# Mutating a minibinder against the pilus assembly protein PilZ

Target, PilZ from Sphingomonadaceae: MAATLSDDRSEPRDEVHHRSSAMLADERRVTVLIVNLSPSGLMIRSDVAVGAGDWLFIRLPAVGDVRVVVRWALGGRIGCQLERPIPANRYHAVLGAMAG

Starting minibinder, 85 residues: NIIMLTEKEKKEALKFLRDSLAELEMLEKEAKGKDPSALTPVGFMINLTKDRIEQVENDEIPKKFVLNGMEDIREVIKDLKKKLA

The predicted pose of the binder on its target:
């Protein structure tokens, strides 16, 4: 049985509840709440004013600051795509660090 | 401590999640005709809601994440309706 990573819609999507630091494109730092994570995407709760195409740096445990591109922002939730997916061999370490 | 849904809470959550999925699928159809820019968030929320249903059905998700996720779904649907109005 081969372990195959699938694109987009077939990636595992895990619920988390992790407060983190984000840096906006204008270098302001804000606290965000990460509520959902996959290897290539995440959703945060934040009141920050961003729209599709903007980017942020978000601190993730185990892998450090990652750049994400905003895909949508509605209802105080922001859907983001990681510029580089979290490598499969690191993903569970990131989840484990968010479990606490 | 990890607190799981009771059977009553599980039934209530699944009703909310399934109703939300049906509403999101209707909003997807509206977005195609009114505002295709809404297709990205509505598609995201459809997939998220489907995953949450499976997790709740299989008792794979703690209560607090179910409740938090239901709030997220509710707030995004509210804004999708406003965007498509």
């Amino acid at each position: 049985m081969a372990a195959t990573l699938s694109d987009d819609r077939s990636e595992p999507r895990d619920e988390v509840h992790h407060r983190s630091s984000a840096m906006l494109a204008d270098e302001r730092r804000v606290t965000v709440l990460i509520v959902n994570l996959s290897p290539s995407g995440l959703m945060i709760r934040s009141d920050v004013a961003v729209g599709a195409g903007d980017w942020l740096f978000i601190r993730l445990p185990a892998v450090g600051d990652v750049r994400v591109v905003v895909r949508w922002a509605l209802g105080g939730r922001i859907g983001c795509q990681l510029e580089r997916p979290i490598p499969a061999n690191r993903y569970h370490a990131v989840l484990g660090a968010m479990a606490g | 401590n990890i607190i799981m849904l009771t059977e009553k809470e599980k039934k209530e959550a699944l009703k909310f999640l399934r109703d939300s999925l049906a509403e999101l699928e209707m909003l997807e159809k509206e977005a195609k005709g009114k505002d295709p820019s809404a297709l990205t968030p509505v598609g995201f929320m459809i997939n998220l809601t489907k995953d949450r249903i499976e997790q709740v059905e299989n008792d794979e998700i703690p209560k607090k994440f179910v409740l938090n996720g239901m709030e997220d779904i509710r707030e995004v649907i509210k804004d999708l309706k406003k965007k498509l109005a």

The site on PilZ combines a strand surface, where Met43, Trp72 and Leu74 lie near Arg45 and Arg77, with a largely polar loop running from Arg9 to His17. The binder meets it with helices 2 and 3.

All structures and outcomes here are computed predictions, not measurements. Each mutant is built on and compared with the reference, the best design so far. Mutations are always in the binder, and target residues are labelled as such.

## 1. Phe44 to Val and Glu71 to Ala

Phe44 in helix 2 rests against target Arg13, Met43 and Trp72, while Glu71 in helix 3 only grazes target Arg45 and Arg77. The mutant scores below the starting design. Val44 trades those partners for target Arg9, and binder Met45 also leaves target Trp72. Lost packing is the likely cause, though the two mutations are not separated.

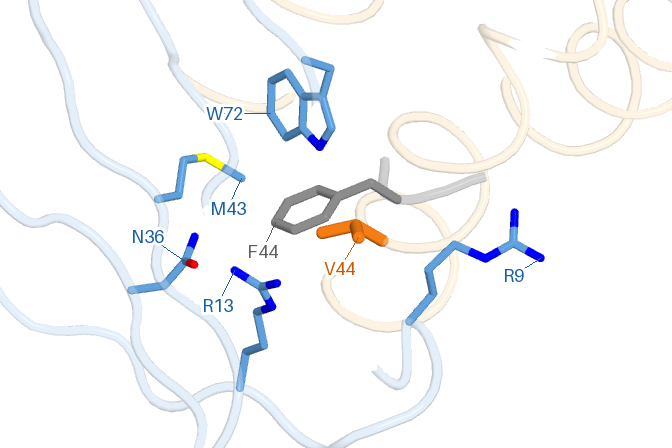
Phe44 to Val near target Arg13, Met43 and Trp72, with the old side chain gray, the new one orange and target residues blue. These views use one predicted model apiece and draw its polar contacts as dashes; the description keeps to bonds found in a majority of the models.

## 2. Leu48 to Asn

Leu48 in helix 2 brushes target Arg13, Glu15, Asn36 and Met43. Predicted binding is essentially unchanged, and leucine stays. Asn48 makes similarly faint contacts, suggesting that little depends on a hydrophobic side chain here.

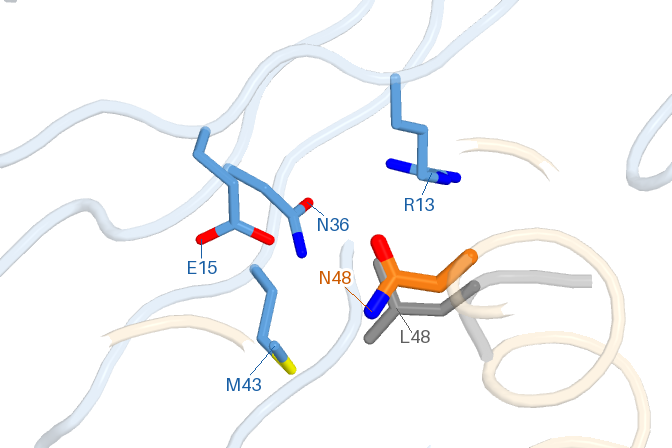
Leu48 to Asn among target Arg13, Glu15, Asn36 and Met43.

## 3. Leu48 to Phe and Asp72 to Ser

Leu48 is lightly engaged, whereas Asp72 in helix 3 forms salt bridges with target Arg45 and Arg77 and contacts target Met43. The pair is predicted to weaken binding. The binder shifts its pose, with Phe48 against target Asn36 and Ser72 hydrogen bonded to target Asn36 and Arg77. Losing the salt bridges probably matters, although the added ring may contribute.

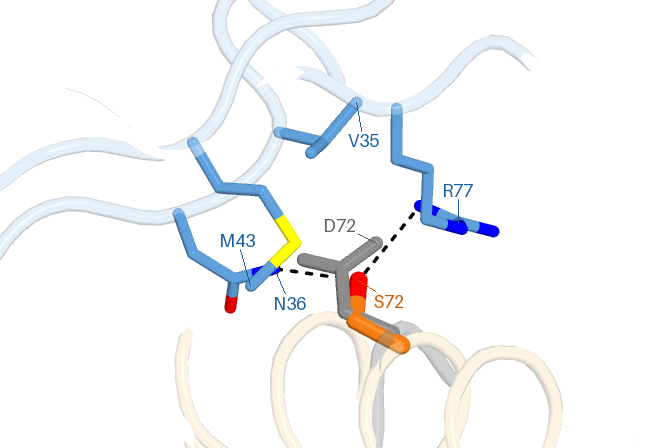
Asp72 to Ser near target Asn36, Met43 and Arg77, with the old binder laid onto the new pose.

## 4. Phe65 to Tyr

Phe65 in helix 3 lies against Glu15 and Val16 of the target loop. Predicted affinity increases, and this mutant becomes the reference. Tyr65 keeps both contacts, and binder Leu48 settles against target Asn36. The hydroxyl may suit the polar surroundings, but no new hydrogen bond appears to explain the gain.

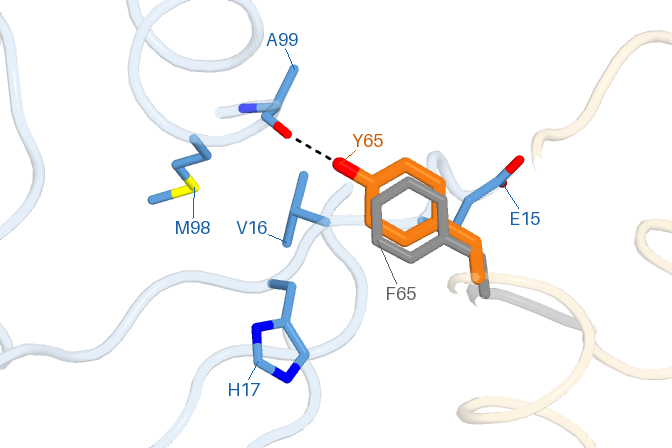
Phe65 to Tyr beside target Glu15, Val16 and His17.

## 5. Tyr65 to Ile

The Tyr65 ring covers target Glu15 and Val16. The mutant scores far below the reference. The binder cannot be placed reliably, so its contacts are unknown. Plausibly, a short branched side chain cannot replace the flat ring.

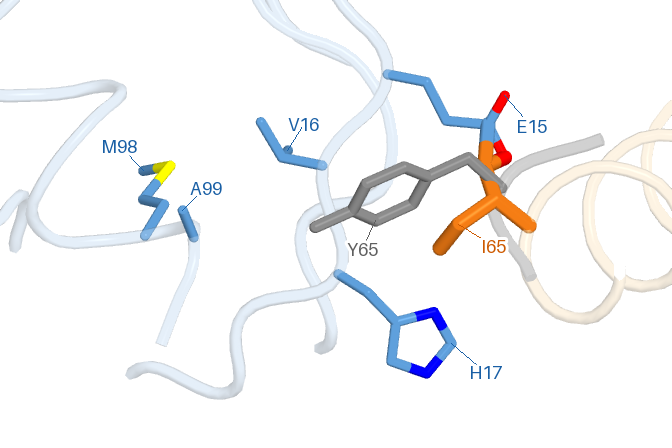
Tyr65 to Ile with target Glu15, Val16 and His17.

## 6. Leu48 to Arg and Asn68 to Phe

Leu48 contacts target Arg13 and Asn36, and Asn68 in helix 3 makes a backbone hydrogen bond to target Arg45. Predicted binding is reduced. Arg48 gains a salt bridge to target Glu15, and Phe68 meets target His17, Val35 and Arg45. However, contacts elsewhere with target Met43, Trp72 and Leu74 are lost, which may outweigh these additions.

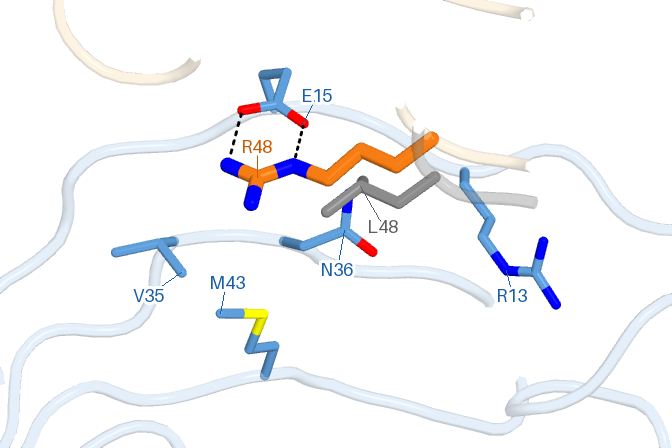
Leu48 to Arg near target Arg13, Glu15 and Asn36.

## 7. Thr40 to Trp

Thr40 in helix 2 touches target Arg71. The mutant scores about level with the reference and is not kept. Trp40 also reaches target Trp72, but binder Met45 loses that contact and binder Asp51 loses a hydrogen bond, so gains and losses may cancel.

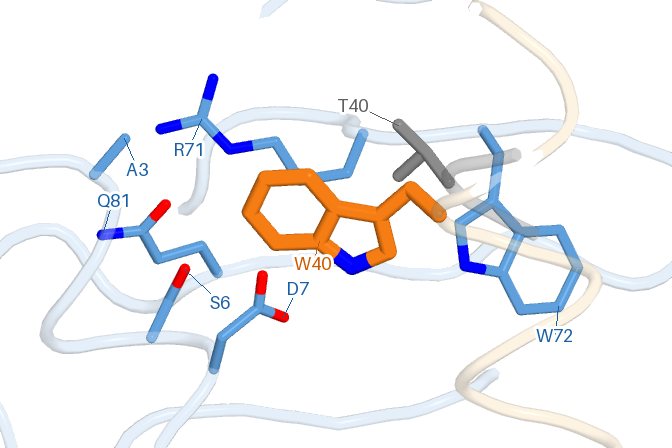
Thr40 to Trp beside target Arg71 and Trp72.

## 8. Asp51 to Gln

Asp51 in helix 2 hydrogen bonds to the backbone of target Arg13. The mutation is predicted to strengthen binding and joins Tyr65 in the reference. Gln51 keeps the bond and lies along target Pro12 and Arg13, while binder Asn47 gains a hydrogen bond to target Ser10. The longer, neutral side chain seems to fit the loop better, despite some packing lost elsewhere.

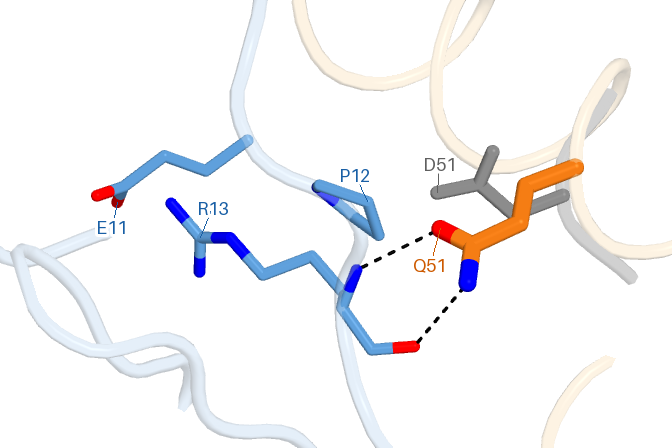
Asp51 to Gln alongside target Glu11, Pro12 and Arg13.

## 9. Asp72 to Lys and Asp79 to Leu

Asp72 pairs with target Arg45 and Arg77. Further along helix 3, Asp79 contacts target Leu74 and Gly75 and hydrogen bonds to the latter's backbone. Predicted affinity decreases sharply. Lys72 turns to target Glu15 and Val35, while Leu79 keeps the packing without the bond. Charge reversal beside the arginines is the likelier culprit.

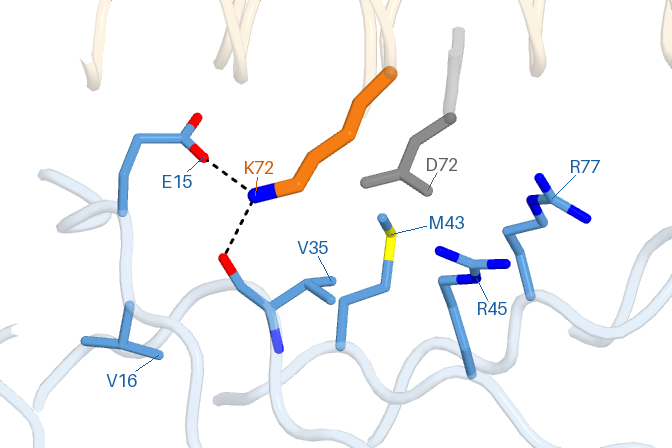
Asp72 to Lys among target Glu15, Val35, Arg45 and Arg77.

## 10. Arg52 to Met and Asp72 to Asn

Arg52 in helix 2 forms a salt bridge with target Glu15, as Asp72 does with target Arg45 and Arg77. Together the mutations are predicted to impair binding severely. In an altered pose, Met52 skims target Asn36, and Asn72 touches target Val35 and hydrogen bonds to target Arg77. The lost charge pairs probably help orient the binder, though their shares are unresolved.

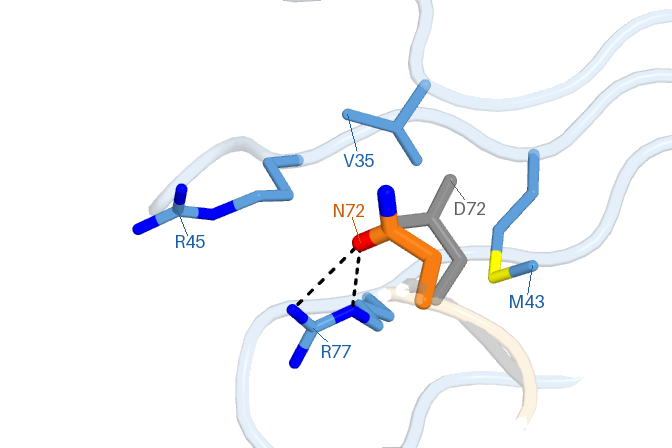
Asp72 to Asn near target Val35, Arg45 and Arg77, with the old binder laid onto the new pose.

## 11. Tyr65 to Leu

Tyr65 sits against target Glu15 and Val16. Predicted binding is greatly reduced. Leu65 still reaches both, so its own contacts do not explain the drop, but binder Asn47 and Gln51 lose contacts with the target loop. Taken with isoleucine, this suggests that an aromatic ring helps seat the binder.

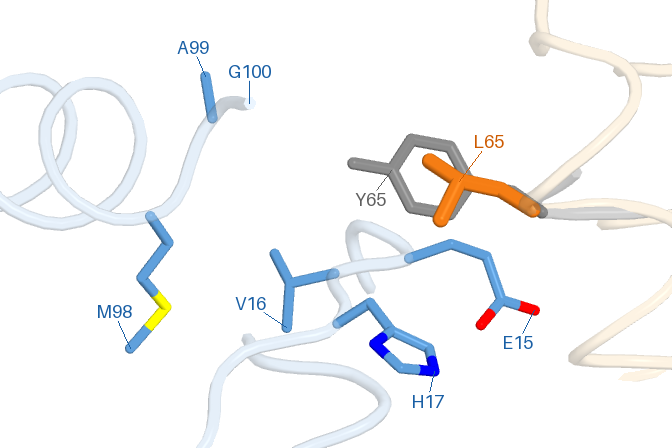
Tyr65 to Leu near target Glu15, Val16 and Met98.

## 12. Asp72 to Tyr

Asp72, which bridges target Arg45 and Arg77, now changes alone. The mutant scores far below the reference. Tyr72 hydrogen bonds to target Asn36 and touches target Met43, but the salt bridges vanish and binder Val76 leaves target Trp72 and Leu74. Bulk may contribute, yet loss of negative charge is common to every mutant at this position.

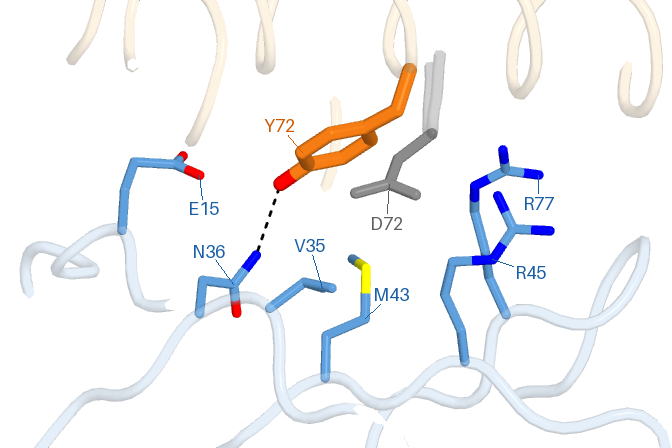
Asp72 to Tyr among target Asn36, Met43, Arg45 and Arg77.

## 13. Asp79 to Asn

Asp79 lies against target Leu74 and Gly75, bonding to the glycine backbone. Predicted binding is about unchanged, and the reference stands. Asn79 retains the packing but not the hydrogen bond, which therefore appears dispensable.

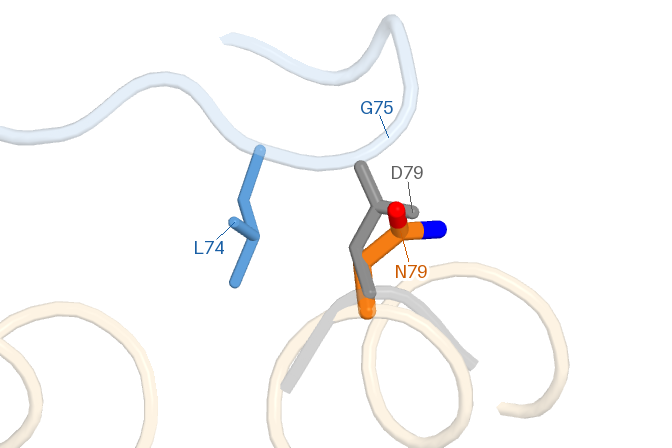
Asp79 to Asn beside target Leu74 and Gly75.

## 14. Phe44 to Thr and Gln51 to Trp

Phe44 spans target Arg13, Met43 and Trp72, and Gln51 holds target Pro12 and Arg13. Predicted affinity decreases. Thr44 keeps only target Trp72, adding a hydrogen bond to it, while Trp51 preserves the packing but loses the bond to the loop backbone. Either the shorter reach or the missing bond could be responsible.

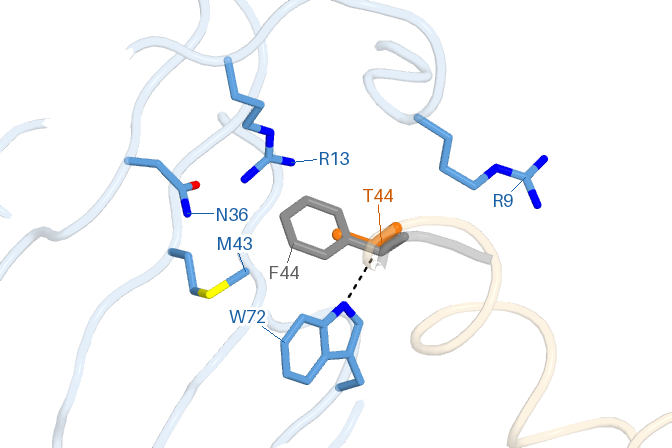
Phe44 to Thr near target Arg13, Met43 and Trp72.

## 15. Gly69 to Ala and Asp79 to Ala

Gly69 in helix 3 has no consistent target contact, while Asp79 meets target Leu74 and Gly75. The mutant scores above the reference and replaces it. Ala69 grazes target Glu15, Ala79 rests on target Leu74, and binder Gln51 gains a hydrogen bond to the backbone of target Glu11. Alanine favors helices more than glycine or aspartate does, so a steadier helix 3 is plausible, but neither mutation can be credited alone.

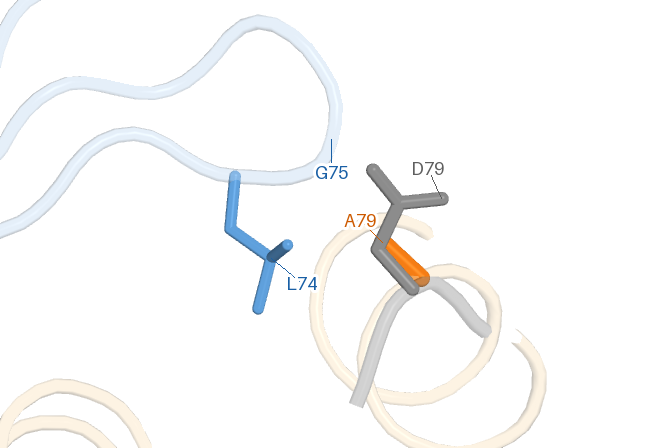
Asp79 to Ala beside target Leu74 and Gly75.

## 16. Phe44 to Met

Phe44 still contacts target Arg13, Met43 and Trp72. Predicted affinity holds roughly steady, and phenylalanine is retained. Met44 keeps target Arg13 and Trp72, suggesting that a long hydrophobic side chain can stand in for the ring.

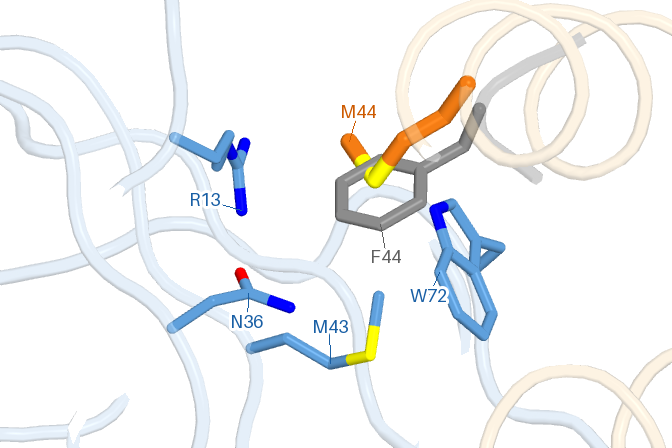
Phe44 to Met with target Arg13, Met43 and Trp72.

## 17. Pro41 to Leu and Leu80 to Phe

Pro41 in helix 2 nestles against target Trp72 and Leu74, and Leu80 in helix 3 touches the same leucine. The pair is predicted to weaken binding. Both new residues keep these partners, but binder Thr40 and Met45 lose contact with target Trp72. Extra bulk at either position may push helix 2 away.

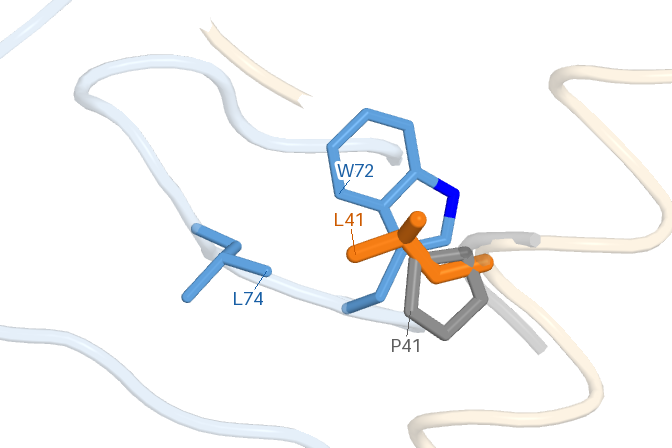
Pro41 to Leu against target Trp72 and Leu74.

## The final design and what PilZ wants

The best design is mutant 15, which carries Asp51 to Gln, Phe65 to Tyr, Gly69 to Ala and Asp79 to Ala. It scores far above the start, and its interface is predicted with confidence.

Final sequence: NIIMLTEKEKKEALKFLRDSLAELEMLEKEAKGKDPSALTPVGFMINLTKQRIEQVENDEIPKKYVLNAMEDIREVIKALKKKLA

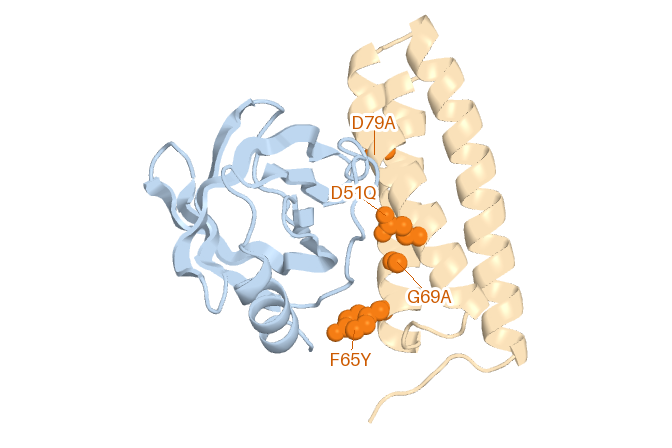
The final complex, with the target pale blue, the binder pale orange and side chains that differ from the start as orange spheres.

The predictions favor a binder with a negatively charged Asp72 facing target Arg45 and Arg77, and an aromatic residue at 65, preferably tyrosine, over target Glu15 and Val16. Position 44 suits a large hydrophobic side chain, phenylalanine or methionine, reaching target Arg13 and Trp72. Along the target loop, glutamine is preferred at binder position 51, with Arg52 retained opposite target Glu15. Alanines at 69 and 79 are favored as a pair.

The predictions argue most strongly against removing the charge at 72 or replacing the ring at 65 with a branched aliphatic side chain. On the weaker evidence of paired mutations, they also disfavor short side chains at 44 and added bulk around target Trp72 and Leu74.